# Mutating a nanobody against PTS sugar transporter subunit IIA

The starting design was a 116-residue nanobody (VHH) modelled against PTS sugar transporter subunit IIA from a Planctomycetota bacterium.

Target sequence: MRLSDLFGRKAFVLDLEATDRKGALRELVEAAKAAYGLTRLPVADVVDAIVAREKIGSTGLGRGVAIPHTKCETVKSVVGAFGRSAQGLDFNAVDGEPVYLLFLILASPAKEEEYMEARRCVAKAVLRPHFVKFARSARTPKEVEELFMEADEAAAPPKSADR

Starting nanobody: EVQLQASGGGLVQAGGSLRLSCAASRSLSSFLIMGWYRQAPGKQRELVASINGFNSIRYPDSVKGRFAISRDNAENTVYLQMNSLKPEDTAVYYCNTIDFELEHFWGQGTQVTVSS

Co-folded model of the target and the binder:
């Protein structure tokens, strides 16, 4: 699974307006709804499900990143939306610091393996050196897209014949 | 399904040392982040130390230079070496792991009491 395929430019919100967790999640779920034509997506219910999942254990991994995620029956596949908050959000992150980058994952209950792969894909990407710094400083959606493609190339198996 | 067994707490005089251990029920390589947290009565739980799979380590300023997190992959155990202990370090200490599916696992707490 590629980060750049899961988080397409159409689902970027590079300037989240909300100042709290629930508001930011609503903005991002709305963006996913619009980007993927999810006309039946129950935004309020999806946001509530994400918040409920966050109470079991925060997806704010530290170093300014959270990976909010949930299953939703009106989603046929696994889709992502990328959000950025310049001011930072209180996500109850494990290091007690603000979150600036949100990687939303919405999945069909029928797509469990792809859902797990999506969460792993994002988790590995955000641990790469400088990834968070570059995502925060990117000026355009194209720069973000290029960063995600670079992360995908670095995660790809070596092109060696012995591979 | 992940079990974390924290141990090594106790009563110690100010300036003393303790080593906390957290034995995990599966390979440490299956975790994205491993860490130690503490909670004193009436206070919020706070990070004390974390380490990821690439050995990137974080400490808050309150413990930097006094505490050291480490791991032993062969024993599936994460350690917290606590030196130069102060009464302010008195708390229940918890180990935590986050796997690559972003699931949190918490150990039961171990009490650390630092007397003056």
């Amino acid at each position: 699974m590629r980060l750049s395929d899961l988080f397409g430019r159409k689902a970027f919100v590079l300037d989240l307006e909300a100042t709290d967790r629930k508001g930011a999640l609503r903005e991002l779920v709305e963006a996913a709804k619009a980007a993927y034509g999810l006309t039946r997506l129950p935004v309020a219910d999806v946001v509530d499900a994400i918040v409920a999942r966050e109470k079991i254990g925060s997806t704010g991994l530290g170093r300014g990143v959270a990976i909010p995620h949930t299953k939703c029956e009106t989603v046929k596949s696994v889709v992502g939306a990328f959000g950025r908050s310049a001011q930072g959000l209180d996500f109850n992150a494990v290091d007690g610091e603000p979150v600036y980058l949100l990687f939303l994952i919405l999945a069909s209950p029928a797509k469990e393996e792809e859902y797990m792969e999506a969460r792993r894909c994002v988790a590995k990407a955000v641990l790469r050196p400088h990834f968070v710094k570059f995502a925060r400083s990117a000026r355009t959606p194209k720069e973000v897209e290029e960063l995600f493609m670079e992360a995908d190339e670095a995660a790809a198996p070596p092109k060696s014949a012995d591979r | 399904e992940v079990q974390l067994q924290a141990s090594g707490g106790g009563l110690v005089q100010a300036g003393g040392s303790l080593r906390l251990s957290c034995a995990a029920s599966r390979s440490l390589s299956s975790f994205l982040i491993m860490g130690w947290y503490r909670q004193a009565p009436g206070k919020q739980r706070e990070l004390v130390a974390s380490i990821n799979g690439f050995n990137s380590i974080r400490y808050p300023d309150s413990v930097k230079g006094r505490f050291a997190i480490s791991r032993d992959n062969a024993e599936n155990t994460v350690y917290l070496q606590m030196n130069s202990l102060k009464p302010e370090d008195t708390a229940v200490y918890y180990c935590n792991t986050i796997d690559f599916e972003l699931e949190h696992f918490w150990g039961q707490g171990t009490q650390v009491t630092v007397s003056s």

Numbering is sequential along each chain and follows no antibody scheme. The structures were computed, so every effect on binding should be read as a prediction and none as a measurement.

In the binder's CDR3, L102 sat among target L61, I67, H69 and R119, flanked by E101 and E103, which formed salt bridges with target R120 and R53 respectively. Binder I33 and I98 also leaned on target L61, while L32 and F54 met target L127. In CDR2, S56 hydrogen-bonded to target R63 and R58 paired with target D95. Framework residues Y37 and L47 reached target V94 and D95.

Each candidate was made from, and compared with, the best design so far, called the incumbent.

## F100L

F100L was predicted to be harmless but no improvement, and the starting design remained the incumbent. The CDR3 phenylalanine had rested against target K124, whereas leucine lay against R120 on the same helix, apparently an even trade.

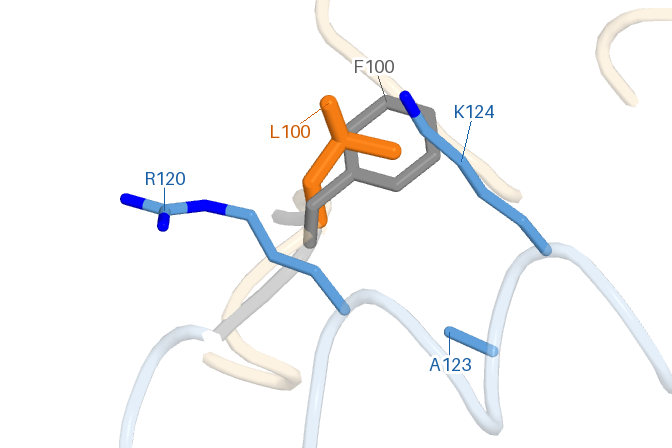
F100L beside target R120, A123 and K124, with the old side chain gray, the new one orange and target residues blue. Here and below, any dashes link polar atoms that lie close in one sampled model; some don't hold up in repeat predictions, and the text doesn't count them.

## L32I/N52T/F54G

Predicted binding was about the same with L32I/N52T/F54G, which was not kept. In CDR1, I32 retained leucine's contacts with target A123 and L127. In CDR2, glycine gave up the ring's contact with L127, but T52 settled against that residue, which asparagine had only grazed, and may have compensated. Elsewhere, binder H104 reached target V94, and E101 lost its backbone hydrogen bond to target R119.

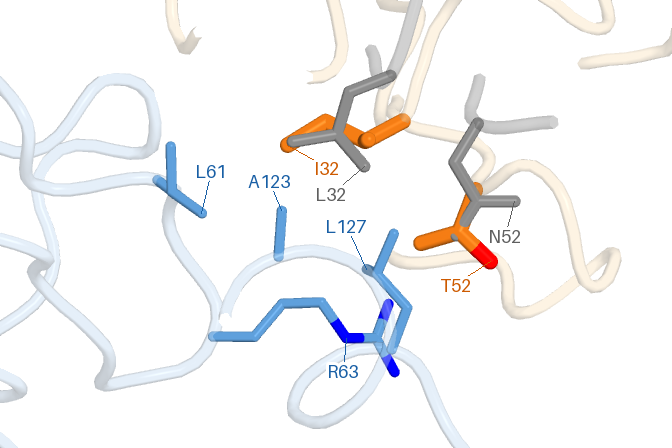
L32I and N52T with target L61, R63, A123 and L127.

## L32F/F54H/I98Y

The L32F/F54H/I98Y candidate was predicted to bind worse. The original residues had covered a nonpolar surface formed by target L61, A123 and L127, and the variant could not be placed reliably. Rings at 32 and 98 may have been too bulky, but no mutation was isolated.

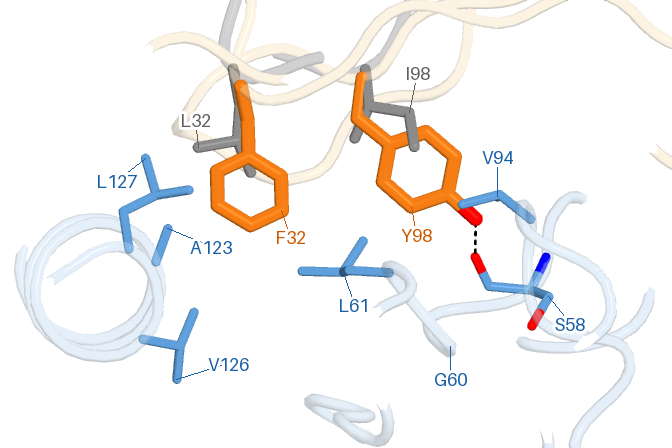
L32F and I98Y near target L61, V94, A123 and L127.

## L32F/I33P/S56E

Together, L32F/I33P/S56E were predicted to be harmful. They altered the CDR1 residues touching target L61, A123 and L127, along with the serine bonded to target R63. Proline could have distorted the loop, though without a dependable model of the complex the cause stayed open.

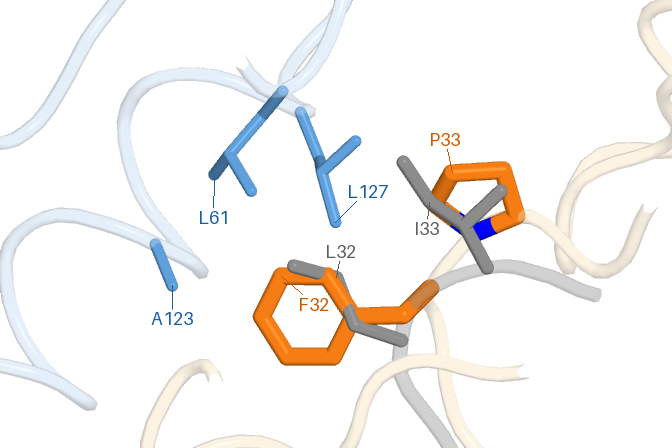
L32F and I33P with target L61, A123 and L127.

## F54I/I98D/L102M

With F54I/I98D/L102M, the nanobody was predicted to bind far worse, and its position became uncertain. Binder F54 had touched target L127, while I98 and L102 both met target L61. Putting aspartate's charge against that leucine was a plausible cause, inseparable here from the other mutations.

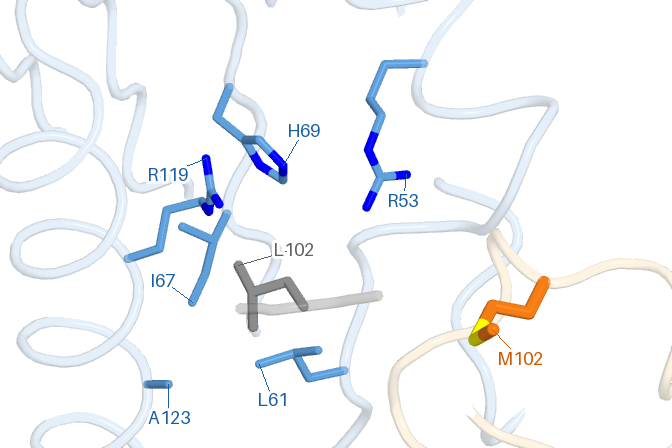
L102M, laid onto the earlier design's pose, among target L61, I67, H69 and R119.

## S56T

S56T was predicted to be neutral and was not carried forward. Serine's hydrogen bond to target R63 gave way to a glancing contact from threonine, suggesting that this CDR2 bond contributed little.

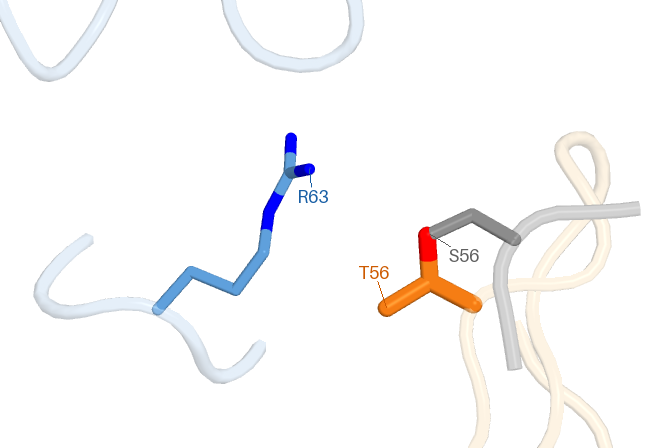
S56T beside target R63.

## L32F/L102E/E103Q

The combination L32F/L102E/E103Q was predicted to be very harmful. It enlarged a CDR1 contact residue, put a carboxylate where leucine had nestled against target L61 and I67, and removed the charge that paired with target R53. No reliable pose emerged. Burying glutamate would probably be costly, although any of the mutations could have contributed.

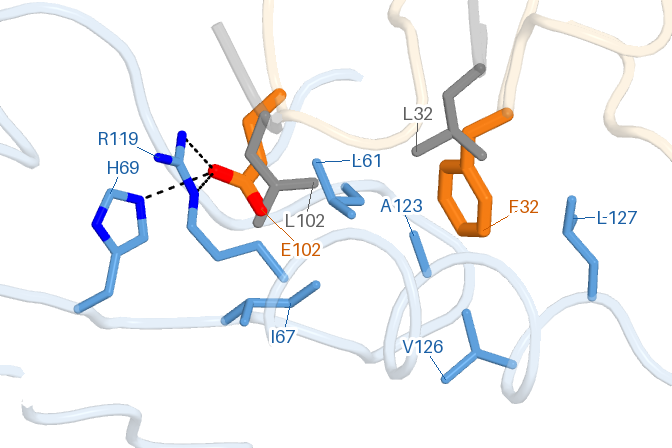
L102E and L32F with target L61, I67, H69, R119 and L127.

## L32E

L32E alone was predicted to make binding far worse. Leucine had lain against target A123 and L127, and the glutamate variant found no convincing placement. Those nonpolar side chains cannot replace the water a carboxylate sheds on burial, so position 32 appeared to need a hydrophobic residue.

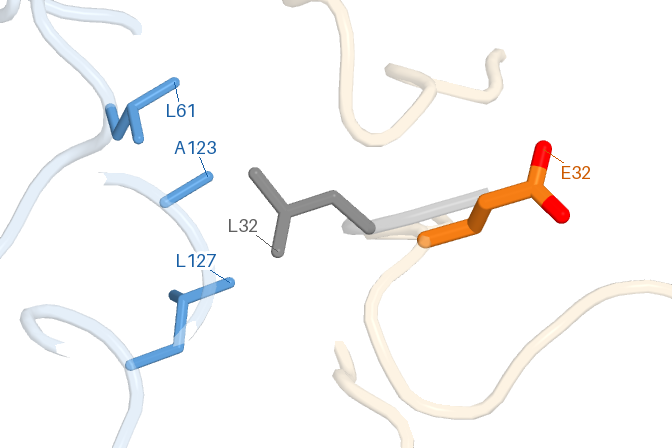
L32E near target L61, A123 and L127.

## E101D/L102N

Much weaker binding was predicted for E101D/L102N, whose contacts could not be modelled with confidence. Aspartate has less reach than the glutamate that had bridged to target R120. Asparagine is close to leucine in size but polar, probably a poor match for target L61 and I67. Their separate effects were unknown.

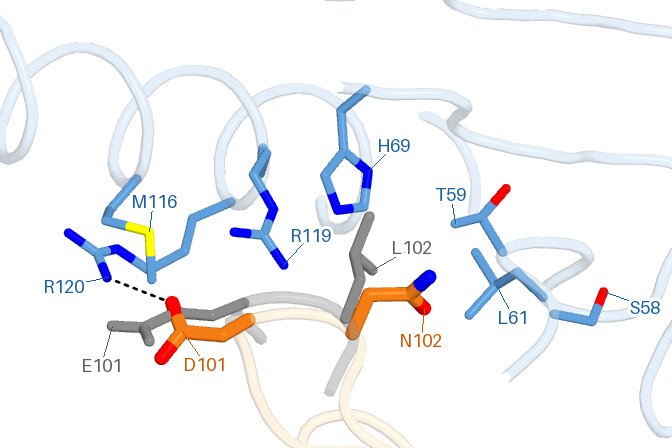
L102N and E101D with target L61, H69, M116, R119 and R120.

## F100W/E103D

F100W/E103D was predicted to be harmless, without displacing the incumbent. Tryptophan spread from target K124 onto R120 and A123, while the shorter acid at 103 lost the salt bridge to target R53. Either the gain offset the loss or neither mattered much.

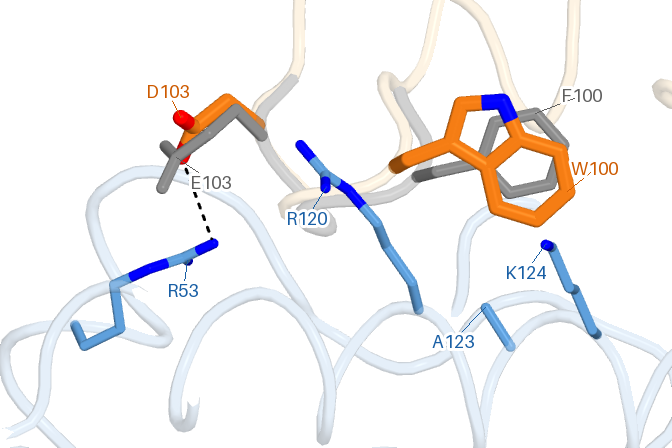
F100W and E103D with target R53, R120, A123 and K124.

## L102I

L102I was predicted to be helpful, and this candidate became the incumbent. Isoleucine kept the backbone hydrogen bond to target R53 and the contacts with L61, I67 and H69, while exchanging R119 for T59. Branching closer to the backbone may have suited the pocket, though the exchange alone did not clearly explain the gain.

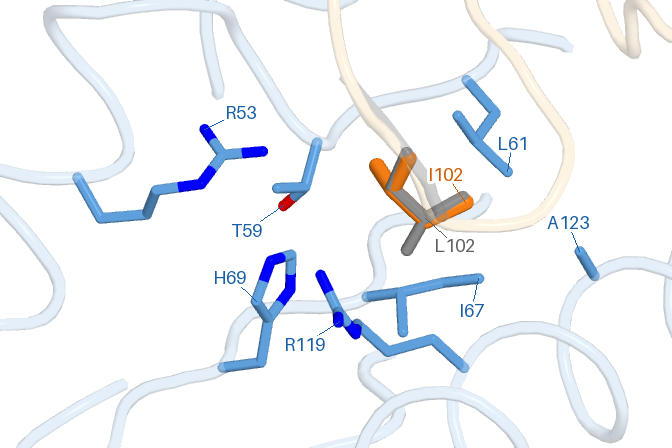
L102I among target R53, T59, L61, I67, H69 and R119.

## G53F/S56R/I102N

The G53F/S56R/I102N candidate was predicted to bind far worse than the L102I incumbent, and it had no trustworthy pose. Asparagine put a polar amide in place of the pocket-filling isoleucine. In CDR2, arginine replaced a hydrogen-bond partner of target R63 with a like charge, and phenylalanine added bulk where glycine had made no lasting contact. Any of these could have hurt.

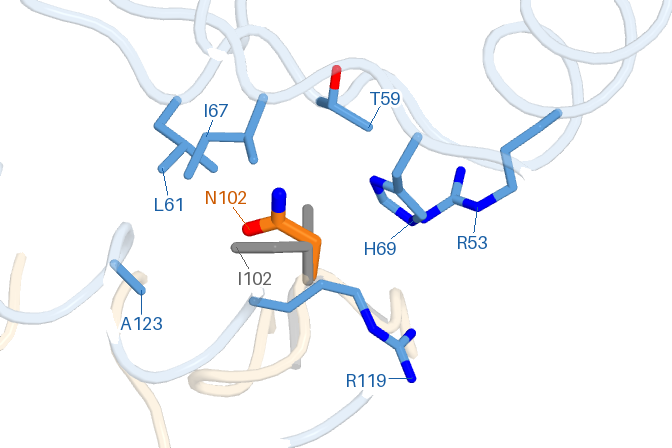
I102N, laid onto the earlier design's pose, with target T59, L61, I67 and H69.

## F100W

On its own, F100W was predicted to be neutral, so phenylalanine stayed. The larger ring added target R120, A123 and L127 to the existing K124 contact. Covering more of this helix from position 100 apparently brought little benefit.

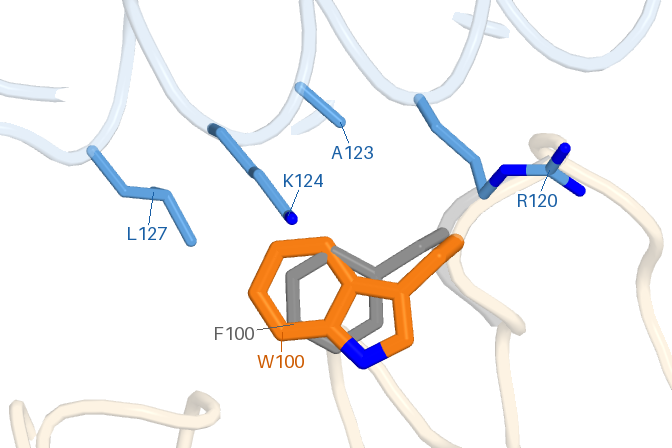
F100W beside target R120, A123, K124 and L127.

## L32I/F100D/I102D

L32I/F100D/I102D was predicted to be strongly harmful and left the complex poorly defined. L32I had been tolerated in an earlier combination, so suspicion fell on the aspartates. One removed the ring lying against target K124, and the other brought charge to the position facing target L61 and I67.

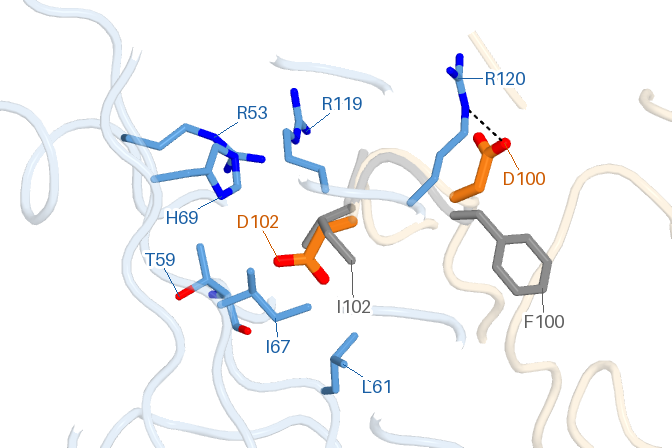
I102D and F100D with target L61, I67, H69, R119 and R120.

## N52R/E101Y

With N52R/E101Y, the design was predicted to bind far better, and both mutations joined L102I in the incumbent. Asparagine had only brushed target R63. Arginine hydrogen-bonded to the backbone of target G62 and V126 and lay along L127 and R63, despite the latter's like charge. Tyrosine at 101 gave up the salt bridge to target R120 but kept the packing against M116 and R120 and the backbone bond to R119.

Nearby, binder S56 gained a backbone hydrogen bond to target R63, and F54 left target L127. The new CDR2 bonds or a better fit of the aromatic ring could account for the gain, but neither mutation was tested alone.

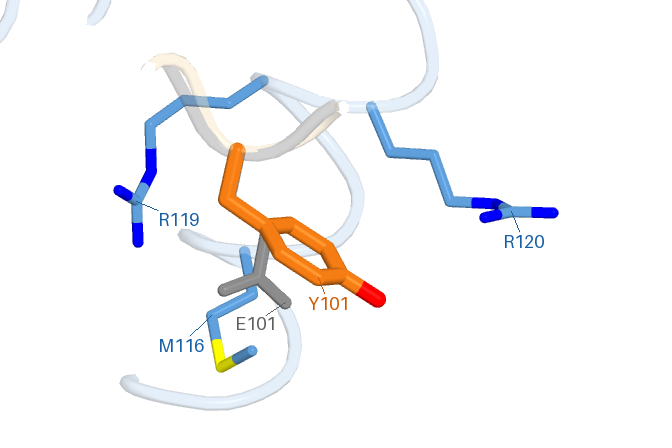
E101Y with target M116, R119 and R120.

## R52Y/G53Y/F54T

R52Y/G53Y/F54T was predicted to be helpful and was carried forward. Y52 stayed against target L127 and hydrogen-bonded to the backbone of L61 instead of G62 and V126. Y53 reached across target K124 and L127, where glycine had offered almost nothing, and T54 only skimmed L127. Binder F100 shifted from target L127 to R120, while I102 lost its contact with target L61 and S56 its backbone bond to target R63. Added aromatic packing and less repulsion near R63 may together have outweighed the losses.

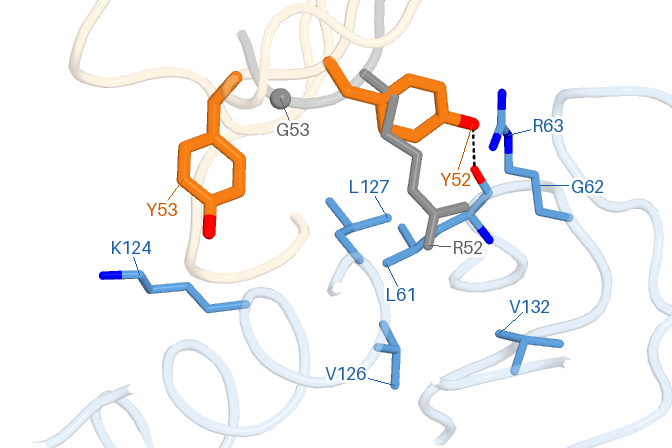
R52Y and G53Y with target L61, G62, R63, K124 and L127.

## I102M

I102M was predicted to be harmless but no better, and isoleucine was retained. Methionine preserved the contacts with target R53, T59, I67 and H69 and added L61 and R119. However, binder Y101 traded its backbone bond to R119 for packing and left target R120, while binder E103 lost a salt bridge to R119. The pocket seemed to accept a longer hydrophobic chain at some cost to its neighbours.

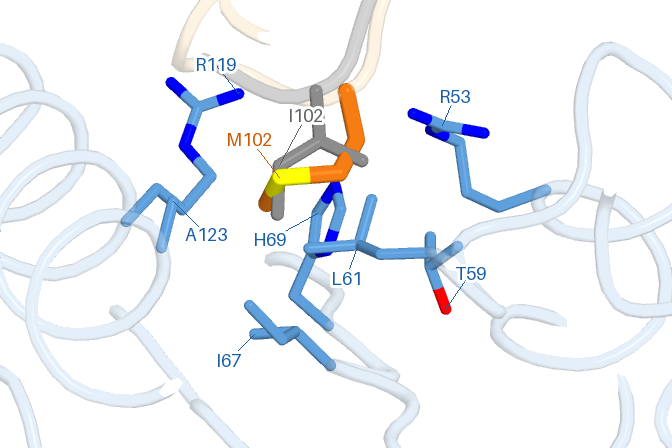
I102M among target T59, L61, I67, H69 and R119.

## I33T/Y52E

The I33T/Y52E candidate was predicted to bind far worse. Threonine lost isoleucine's contact with target L61, and glutamate lost tyrosine's hydrogen bond to that residue's backbone. E52 still touched target L127 and formed a salt bridge with R63, which no longer bonded to binder S56. Even with further gains in CDR3, including a bridge from E103 to target R53, the new pairings apparently could not make up for the losses. Neither mutation could be blamed alone.

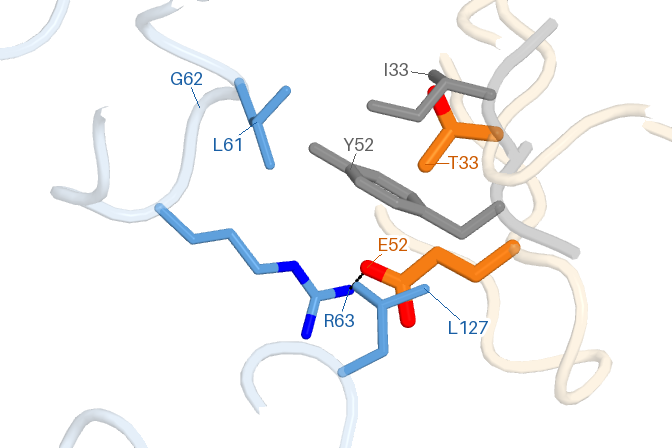
Y52E and I33T with target L61, G62, R63 and L127.

## N52Y/G53Y/F54T/E101Y/L102I

The best design overall carried N52Y/G53Y/F54T/E101Y/L102I. It was predicted to bind far better than the start, and its interface was modelled with confidence.

Final sequence: EVQLQASGGGLVQAGGSLRLSCAASRSLSSFLIMGWYRQAPGKQRELVASIYYTNSIRYPDSVKGRFAISRDNAENTVYLQMNSLKPEDTAVYYCNTIDFYIEHFWGQGTQVTVSS

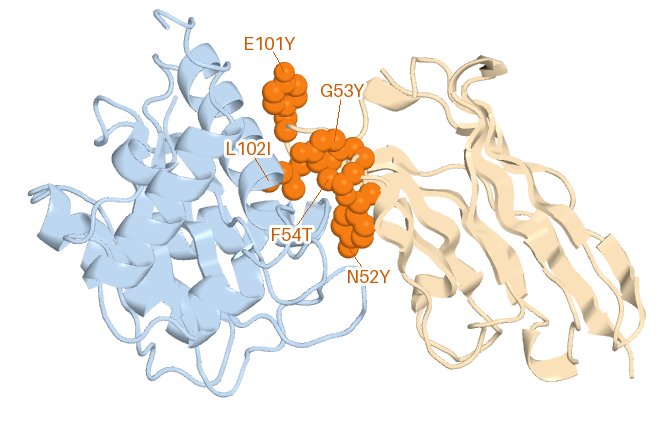
The whole final complex, with the target pale blue, the binder pale orange and the side chains of N52Y/G53Y/F54T/E101Y/L102I as orange spheres.

## What the target wanted from a binder

The predictions favored a hydrophobic side chain at binder position 102, facing target T59, I67 and H69. Isoleucine improved on leucine, and methionine later matched isoleucine. They also favored keeping aliphatic L32, I33 and I98 over the surface formed by target L61, A123 and L127, although only position 32 was probed alone.

Around that core, the favored designs had a large residue at 52 that could hydrogen-bond to the target backbone, tyrosine at 53 against target K124 and L127, and tyrosine at 101 against target M116 and R120. These all arrived in combinations. Positions 54, 56 and 100 were more permissive, with leucine, phenylalanine and tryptophan about equal at 100.

The predictions argued against an acid at 32 and against acids or asparagine at 102, the latter judged only from combined mutations. Candidates with phenylalanine at 32, or with I33 or I98 replaced, also fared worse. The final model had salt bridges from binder R58 to target D95 and from binder E103 to target R119. Yet despite the site's many basic residues, every candidate that put an acid at a previously uncharged position was predicted to bind worse.